# Fitting a minibinder to a STAS domain

How does a protein grip a surface that mixes oily side chains with charged ones? Burying the oily groups is favorable, but charges pulled out of water need partners. That is the problem posed by this site on a STAS domain-containing protein from Streptosporangiaceae, approached here with a 94-residue minibinder.

Target sequence: MINLIEPLSGLEVIGEIDRTTRTAWQEALAAVASKGEDVHLYLAELGFIDVRGTWLITDVAGTLPAGKRMFLHHPPRILKTVLTLIGSGSLPVVVESP

Starting binder: MVKVLRFFAKKPKEAISEIKKKADELGASFNIFVINEKGKPIAVYGDSELEIIASKKYGFEEKDFEKLDLELEVQVTSEKLAEFIKNKYGAIIN

Co-folded model of the target and the binder:
């Protein structure tokens, strides 16, 4: 289940990002990114994300204006691993520090 | 709820293909990580419409599967898919 929280172009994601939630995920990412500001993803309760779901994060991050970034708050280990494997080097994606 | 299953595959391409096929039959999503002998993920496979191989960083290609003893880590949410993998491959469930 994907819940919108919009204090600062943010999404709270609970449960699973998979083939059944993919369209909702893509639409939610596009909506928060359309504001042209930093995007905040709150992922403490994200239990599963597939490779396509991770790719959508990197695609949307790439659409942000220069100097804007996507911040991942409490990303699960699987998401961090996938981002490392698919190349996060020059992408404007930041794992939020404590 | 996510289940994590791990097993060594002497024929990892066949195992990945079989899991993808079963997942498609069930309409289930999954991630498969290919883990090298140092415990590092060197490739990732998704569902039937998306296959991402993270081999460029490590120079790994699918042809290399037959040259390596590989551990596969499979992540699923489907109980039926988890049982299939456990029974077929003797996988250890988290």
């Amino acid at each position: 289940m994907i819940n919108l929280i919009e204090p600062l172009s943010g999404l709270e994601v609970i449960g699973e990002i998979d083939r059944t939630t993919r369209t909702a995920w893509q639409e939610a990412l596009a909506a928060v990114a359309s504001k042209g500001e930093d995007v905040h993803l709150y992922l403490a309760e994200l239990g599963f994300i597939d490779v396509r779901g991770t790719w959508l994060i990197t695609d949307v991050a790439g659409t942000l204006p220069a100097g804007k970034r996507m911040f991942l708050h409490h990303p699960p280990r699987i998401l961090k691993t996938v981002l490392t494997l698919i190349g996060s080097g020059s992408l404007p994606v930041v794992v939020e520090s404590p | 709820m996510v289940k994590v299953l791990r097993f060594f595959a002497k024929k990892p391409k066949e195992a990945i293909s079989e899991i993808k096929k079963k997942a498609d039959e069930l309409g289930a999503s999954f991630n498969i990580f290919v883990i090298n002998e140092k415990g590092k993920p060197i490739a990732v496979y998704g569902d039937s419409e998306l296959e991402i191989i993270a081999s460029k960083k490590y120079g790994f290609e699918e042809k290399d599967f037959e040259k390596l003893d590989l551990e596969l880590e499979v992540q699923v949410t489907s109980e039926k898919l988890a049982e299939f993998i456990k029974n077929k491959y003797g996988a250890i469930i988290n």

All structures and outcomes here are computed, not measured. Each step makes several swaps in the binder and is compared with the incumbent, the best design so far.

## Step 1: F30R/A43Y/I52T/A54M

What happens to binding in the F30R/A43Y/I52T/A54M variant?

Result: It is predicted to go down. Binder A54, on a strand, rests against target L85, whereas the longer methionine reaches W55 and I86 instead. Binder N31 and F33 both lose target I78, so disturbed packing may be the cost. The other swapped positions make little or no contact.

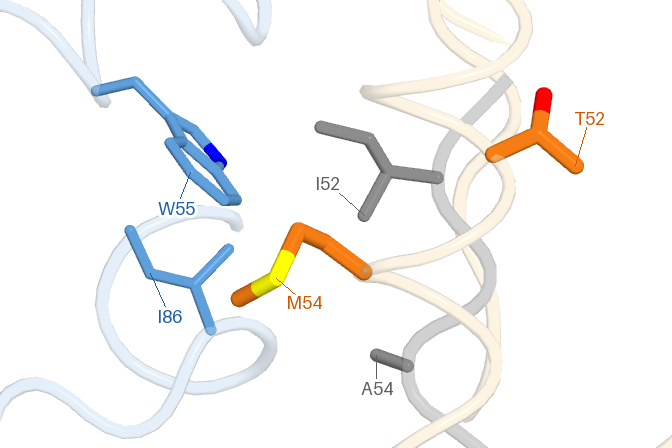
A54M and I52T, with the old binder laid onto the new pose and target W55 and I86 drawn; old side chains are gray, new ones orange and target residues blue. Only one of the repeated predictions is pictured each time, with dashes for its possible hydrogen bonds; some don't hold up in repeat predictions, and the text doesn't count them.

## Step 2: F33M/V44R

What does F33M/V44R do to affinity?

Result: It lowers predicted affinity sharply. Binder F33 and V44 are strand residues that together cover target I78, T81, V82 and L85. The variant cannot be placed with confidence, so its contacts are unknown. Arginine's charge plausibly suits this largely oily patch badly, though neither swap is tested alone.

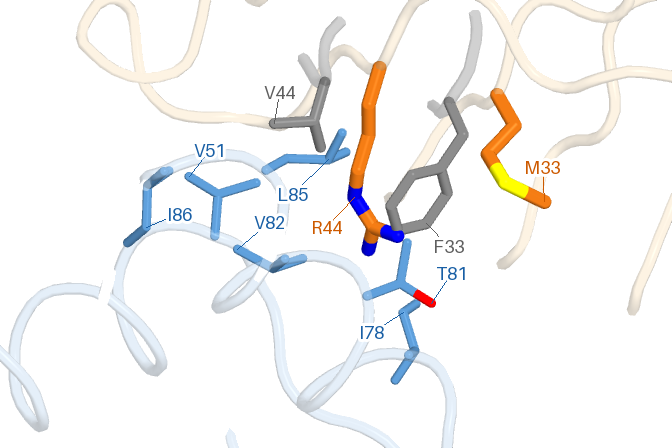
V44R and F33M with target V51, I78, T81, V82, L85 and I86.

## Step 3: D47E/I52V/K57V/E73P

Does D47E/I52V/K57V/E73P give the target a stronger partner?

Result: No, a weaker one is predicted. Binder loop residue 47 keeps its salt bridges to target R19 and R22, and positions 52 and 57 make no lasting contact. The likeliest cause is E73P, which removes a salt bridge to target R77 and puts proline, a poor strand former, into a strand.

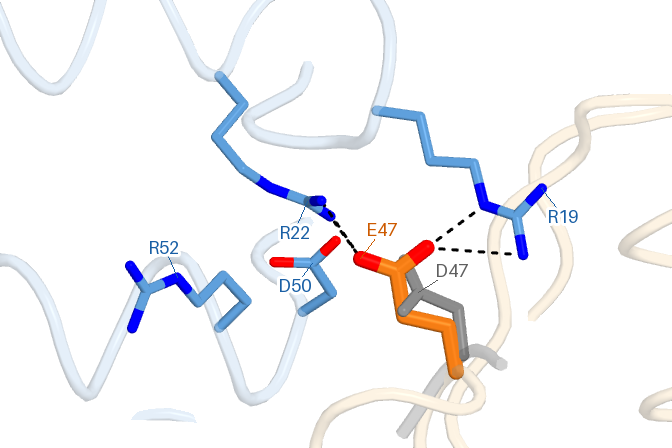
D47E with target R19, R22, D50 and R52.

## Step 4: L50T/Q75E

Is L50T/Q75E bad news for binding?

Result: No, predicted binding rises, and this design becomes the incumbent. Binder loop residue 50 still only grazes target R52, and strand residue 75 loosens its hold on target I78. Binder V44 picks up I78, while F33 gains target R77 and R6 moves away from that like charge. These shifts may outweigh lost contacts with target R19.

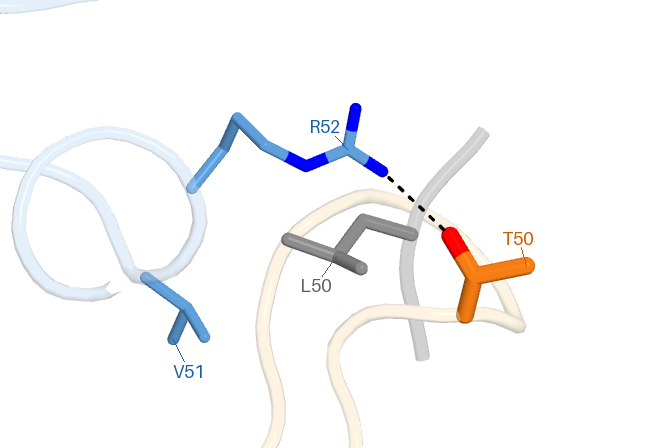
L50T with target V51 and R52.

## Step 5: F30L/T50E

Is F30L/T50E likely to hurt the interaction?

Result: No, the modelled interaction stays about the same, so the incumbent stands. Binder loop residue 30 brushes target F48 as either side chain. The new glutamate skims target W55 and forms no salt bridge with R52.

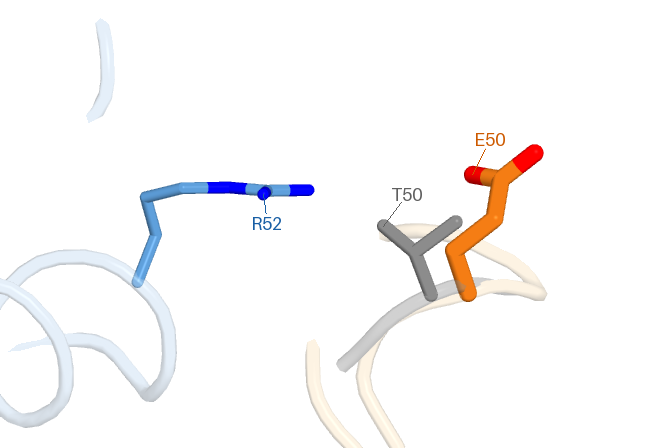
T50E with target R52.

## Step 6: A9P/T50E

What happens to binding with A9P/T50E?

Result: It is expected to stay put. Binder position 9 lies in a loop off the interface. This time binder E50 does form a salt bridge with target R52, without evident benefit. An exposed ion pair may barely repay the water it displaces.

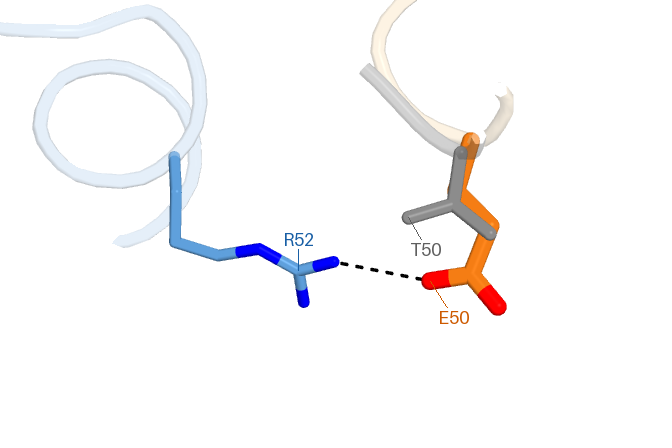
T50E beside target R52.

## Step 7: A43S/D47N

What does A43S/D47N do to affinity?

Result: Nothing meaningful; predicted affinity holds steady. Asparagine removes the like-charge pairing of binder D47 with target D50 but finds no partner of its own. Binder strand residue 43 remains at the fringe of target L85.

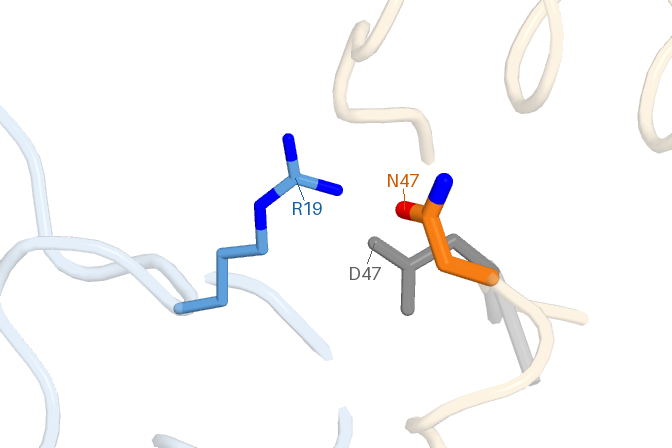
D47N with target R19.

## Step 8: D47T/I53G/E75N/T77V

Does D47T/I53G/E75N/T77V make a stronger partner?

Result: No, an equivalent one is predicted. Binder I53, on a strand, lies against target V51, W55, V82 and L85, and glycine gives up nearly all of that. Gains elsewhere may compensate: binder N75 meets target I78, binder V77 adds target E16, and binder D24 and A28 engage target R19. Binder T47 only grazes R19.

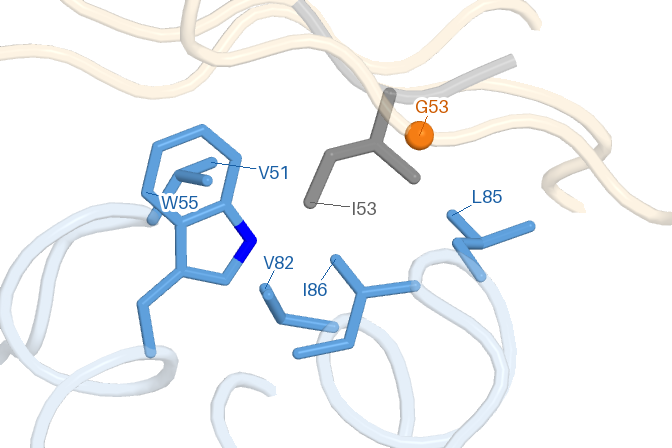
I53G with target V51, W55, V82, L85 and I86.

## Step 9: S29A/E51D

Is S29A/E51D bad news for binding?

Result: No, the prediction is neutral. Binder loop residue 29 sits against target F48 with or without its hydroxyl. Shortening the acid at binder loop position 51 keeps its charge and trades contact with target W55 for V51.

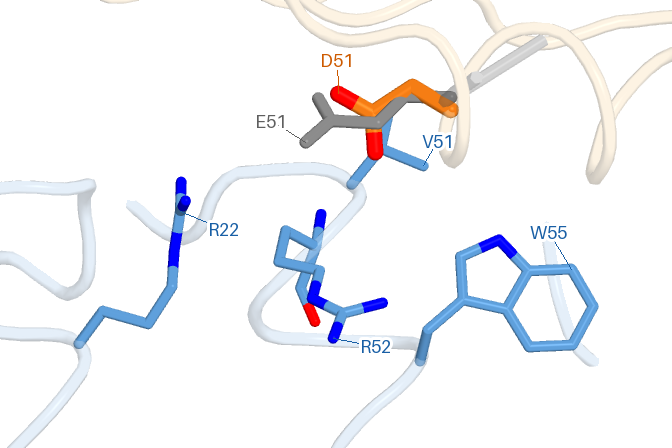
E51D with target R22, V51, R52 and W55.

## Step 10: V2I/Y45S

Is V2I/Y45S likely to hurt the interaction?

Result: No, it is predicted to stay much the same. Valine and isoleucine at binder position 2 both offer an oily surface to target F48. Binder strand residue 45 hardly reaches target V51, so losing its ring probably costs little.

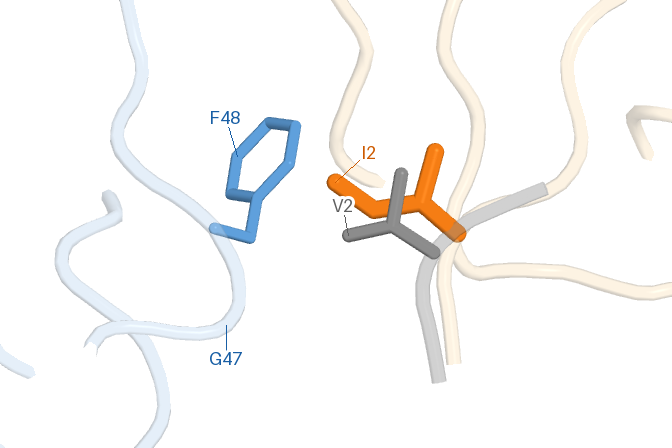
V2I with target G47 and F48.

## Step 11: F30L/I52F

What happens to binding in the F30L/I52F variant?

Result: Predicted binding goes up, making this the new incumbent. Binder residues 30 and 52 only skim target F48 and W55, before and after, so contacts do not explain the gain. F30L was part of a neutral pair in step 5, which hints at the strand swap I52F without isolating it.

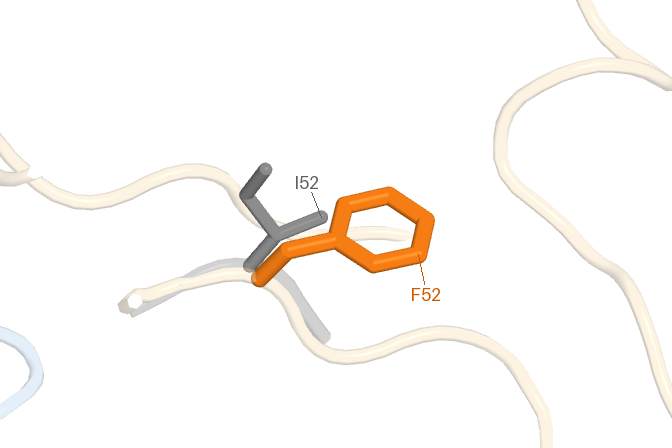
I52F, with no target residue near enough to be drawn.

## Step 12: F33I/K40E/T50E/I92E

What does F33I/K40E/T50E/I92E do to affinity?

Result: It raises predicted affinity, and the incumbent takes all four swaps. Binder residue 33 narrows its contacts from target R77, I78 and T81 to I78 alone. Binder residue 50 upgrades a hydrogen bond with target R52 to a salt bridge, although T50E brought no evident gain earlier. Binder E40 and E92 sit in loops off the interface, but extra negative charge may suit this arginine-rich site. No single swap can claim the credit.

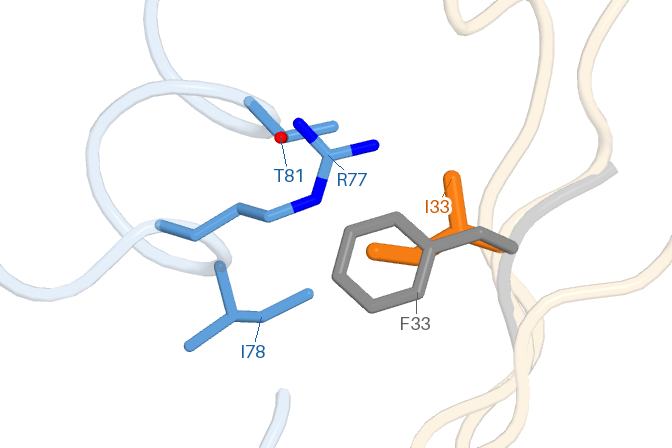
F33I with target R77, I78 and T81.

## Step 13: G46L/I53E

Does G46L/I53E give the target a stronger partner?

Result: No, a far weaker one is predicted. Binder I53 covers target W55, V82 and L85, and glutamate abandons them all. Since glycine was tolerated there in step 8, charge beside an oily patch is a likelier problem than lost contact alone. Leucine at binder loop position 46 also presses on target V51 and W55, possibly crowding a spot that glycine leaves open.

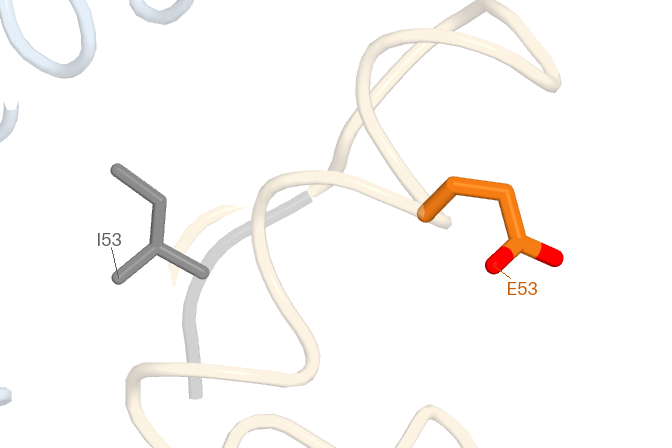
I53E, with the old binder laid onto the new pose and no target residue within drawing range.

## Step 14: E51P/E73K

Is E51P/E73K bad news for binding?

Result: Yes, predicted binding suffers badly. Binder P51 still touches target V51 and W55 but loses the glutamate's salt bridge to R52. Binder K73 replaces a salt bridge to target R77 with a like charge. Losing both ion pairs probably explains the drop.

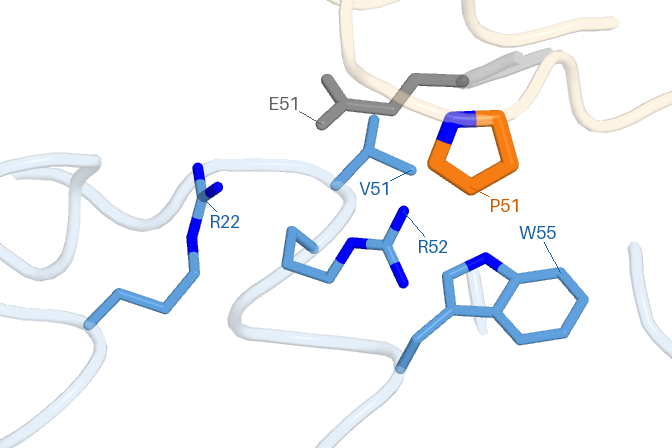
E51P with target R22, V51, R52 and W55.

## Step 15: A43I/I53L

Is A43I/I53L likely to hurt the interaction?

Result: Yes, it is predicted to hurt. Binder L53 keeps target V82 and L85 but exchanges W55 for I86, and binder K56 loses a backbone hydrogen bond to L85. Binder residue 43 stays peripheral. Leucine's different branching or the added bulk at 43 may nudge the strands out of place.

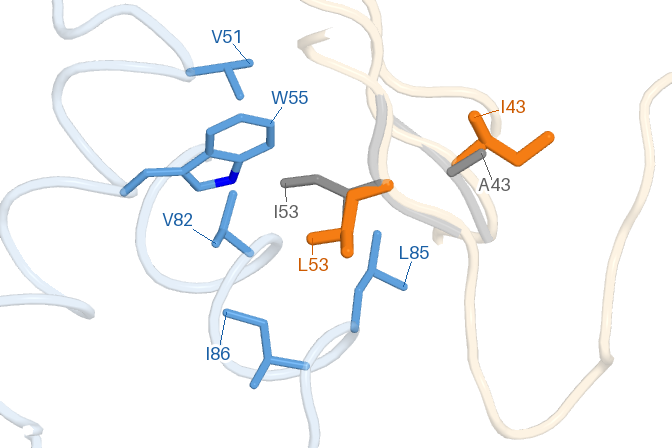
I53L and A43I with target V51, W55, V82, L85 and I86.

## Step 16: D24P/G46E

What happens to binding with D24P/G46E?

Result: It falls steeply in the prediction. Binder E46 pushes against target V51 and R52, gaining a hydrogen bond to the R52 backbone but approaching the like-charged target D50. Binder E50 loses its salt bridge to R52. As in step 13, crowding at 46 is a suspect, though P24, off the interface, could also disrupt its helix.

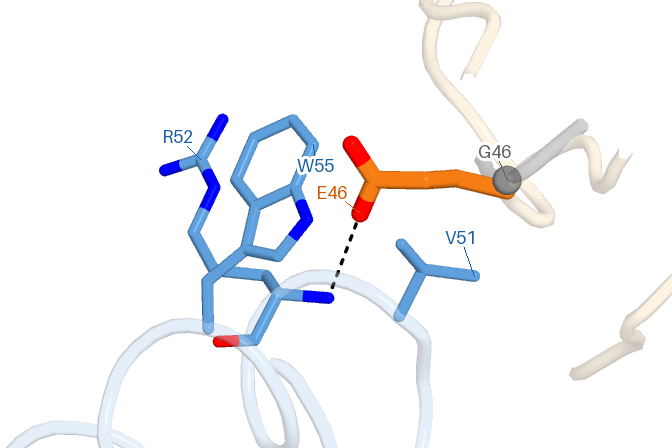
G46E with target V51, R52 and W55.

## What the target wants

The best design comes from step 12 and carries F30L/F33I/K40E/L50E/I52F/Q75E/I92E relative to the start. Its interface is modelled with confidence, and its predicted binding is far better than the starting binder's.

Final binder: MVKVLRFFAKKPKEAISEIKKKADELGASLNIIVINEKGEPIAVYGDSEEEFIASKKYGFEEKDFEKLDLELEVEVTSEKLAEFIKNKYGAEIN

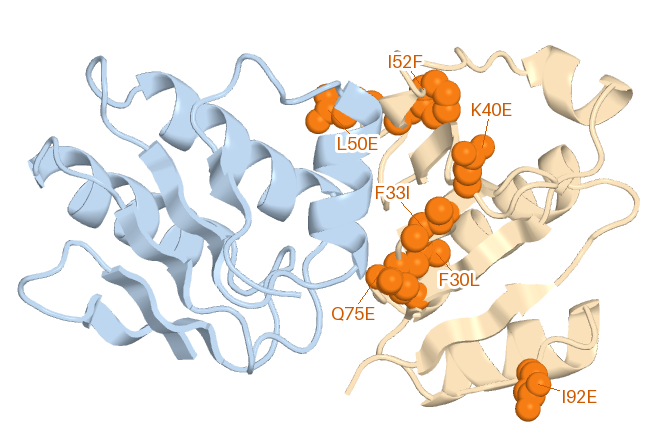
The final complex, with the target pale blue, the binder pale orange and side chains that differ from the start as orange spheres.

The predictions favor an oily center, with binder I33, V44 and I53 covering target W55, I78, V82 and L85. Backbone hydrogen bonds accompany it, from binder N31 to target I49 and V51 and from binder K56 to target L85, though neither binder residue is ever swapped.

Around that center they favor acids facing arginines: binder E51 with target R52, and binder E73 with target R77. Binder D47 and E50 also pair with arginines but appear more negotiable, as do binder positions 2, 29 and 45.

The predictions disfavor charge at binder 44 or 53, leucine at 53, bulk in place of G46, proline at 51 or 73, and lysine at 73. Each of these is seen only alongside other swaps, so each warning remains an inference.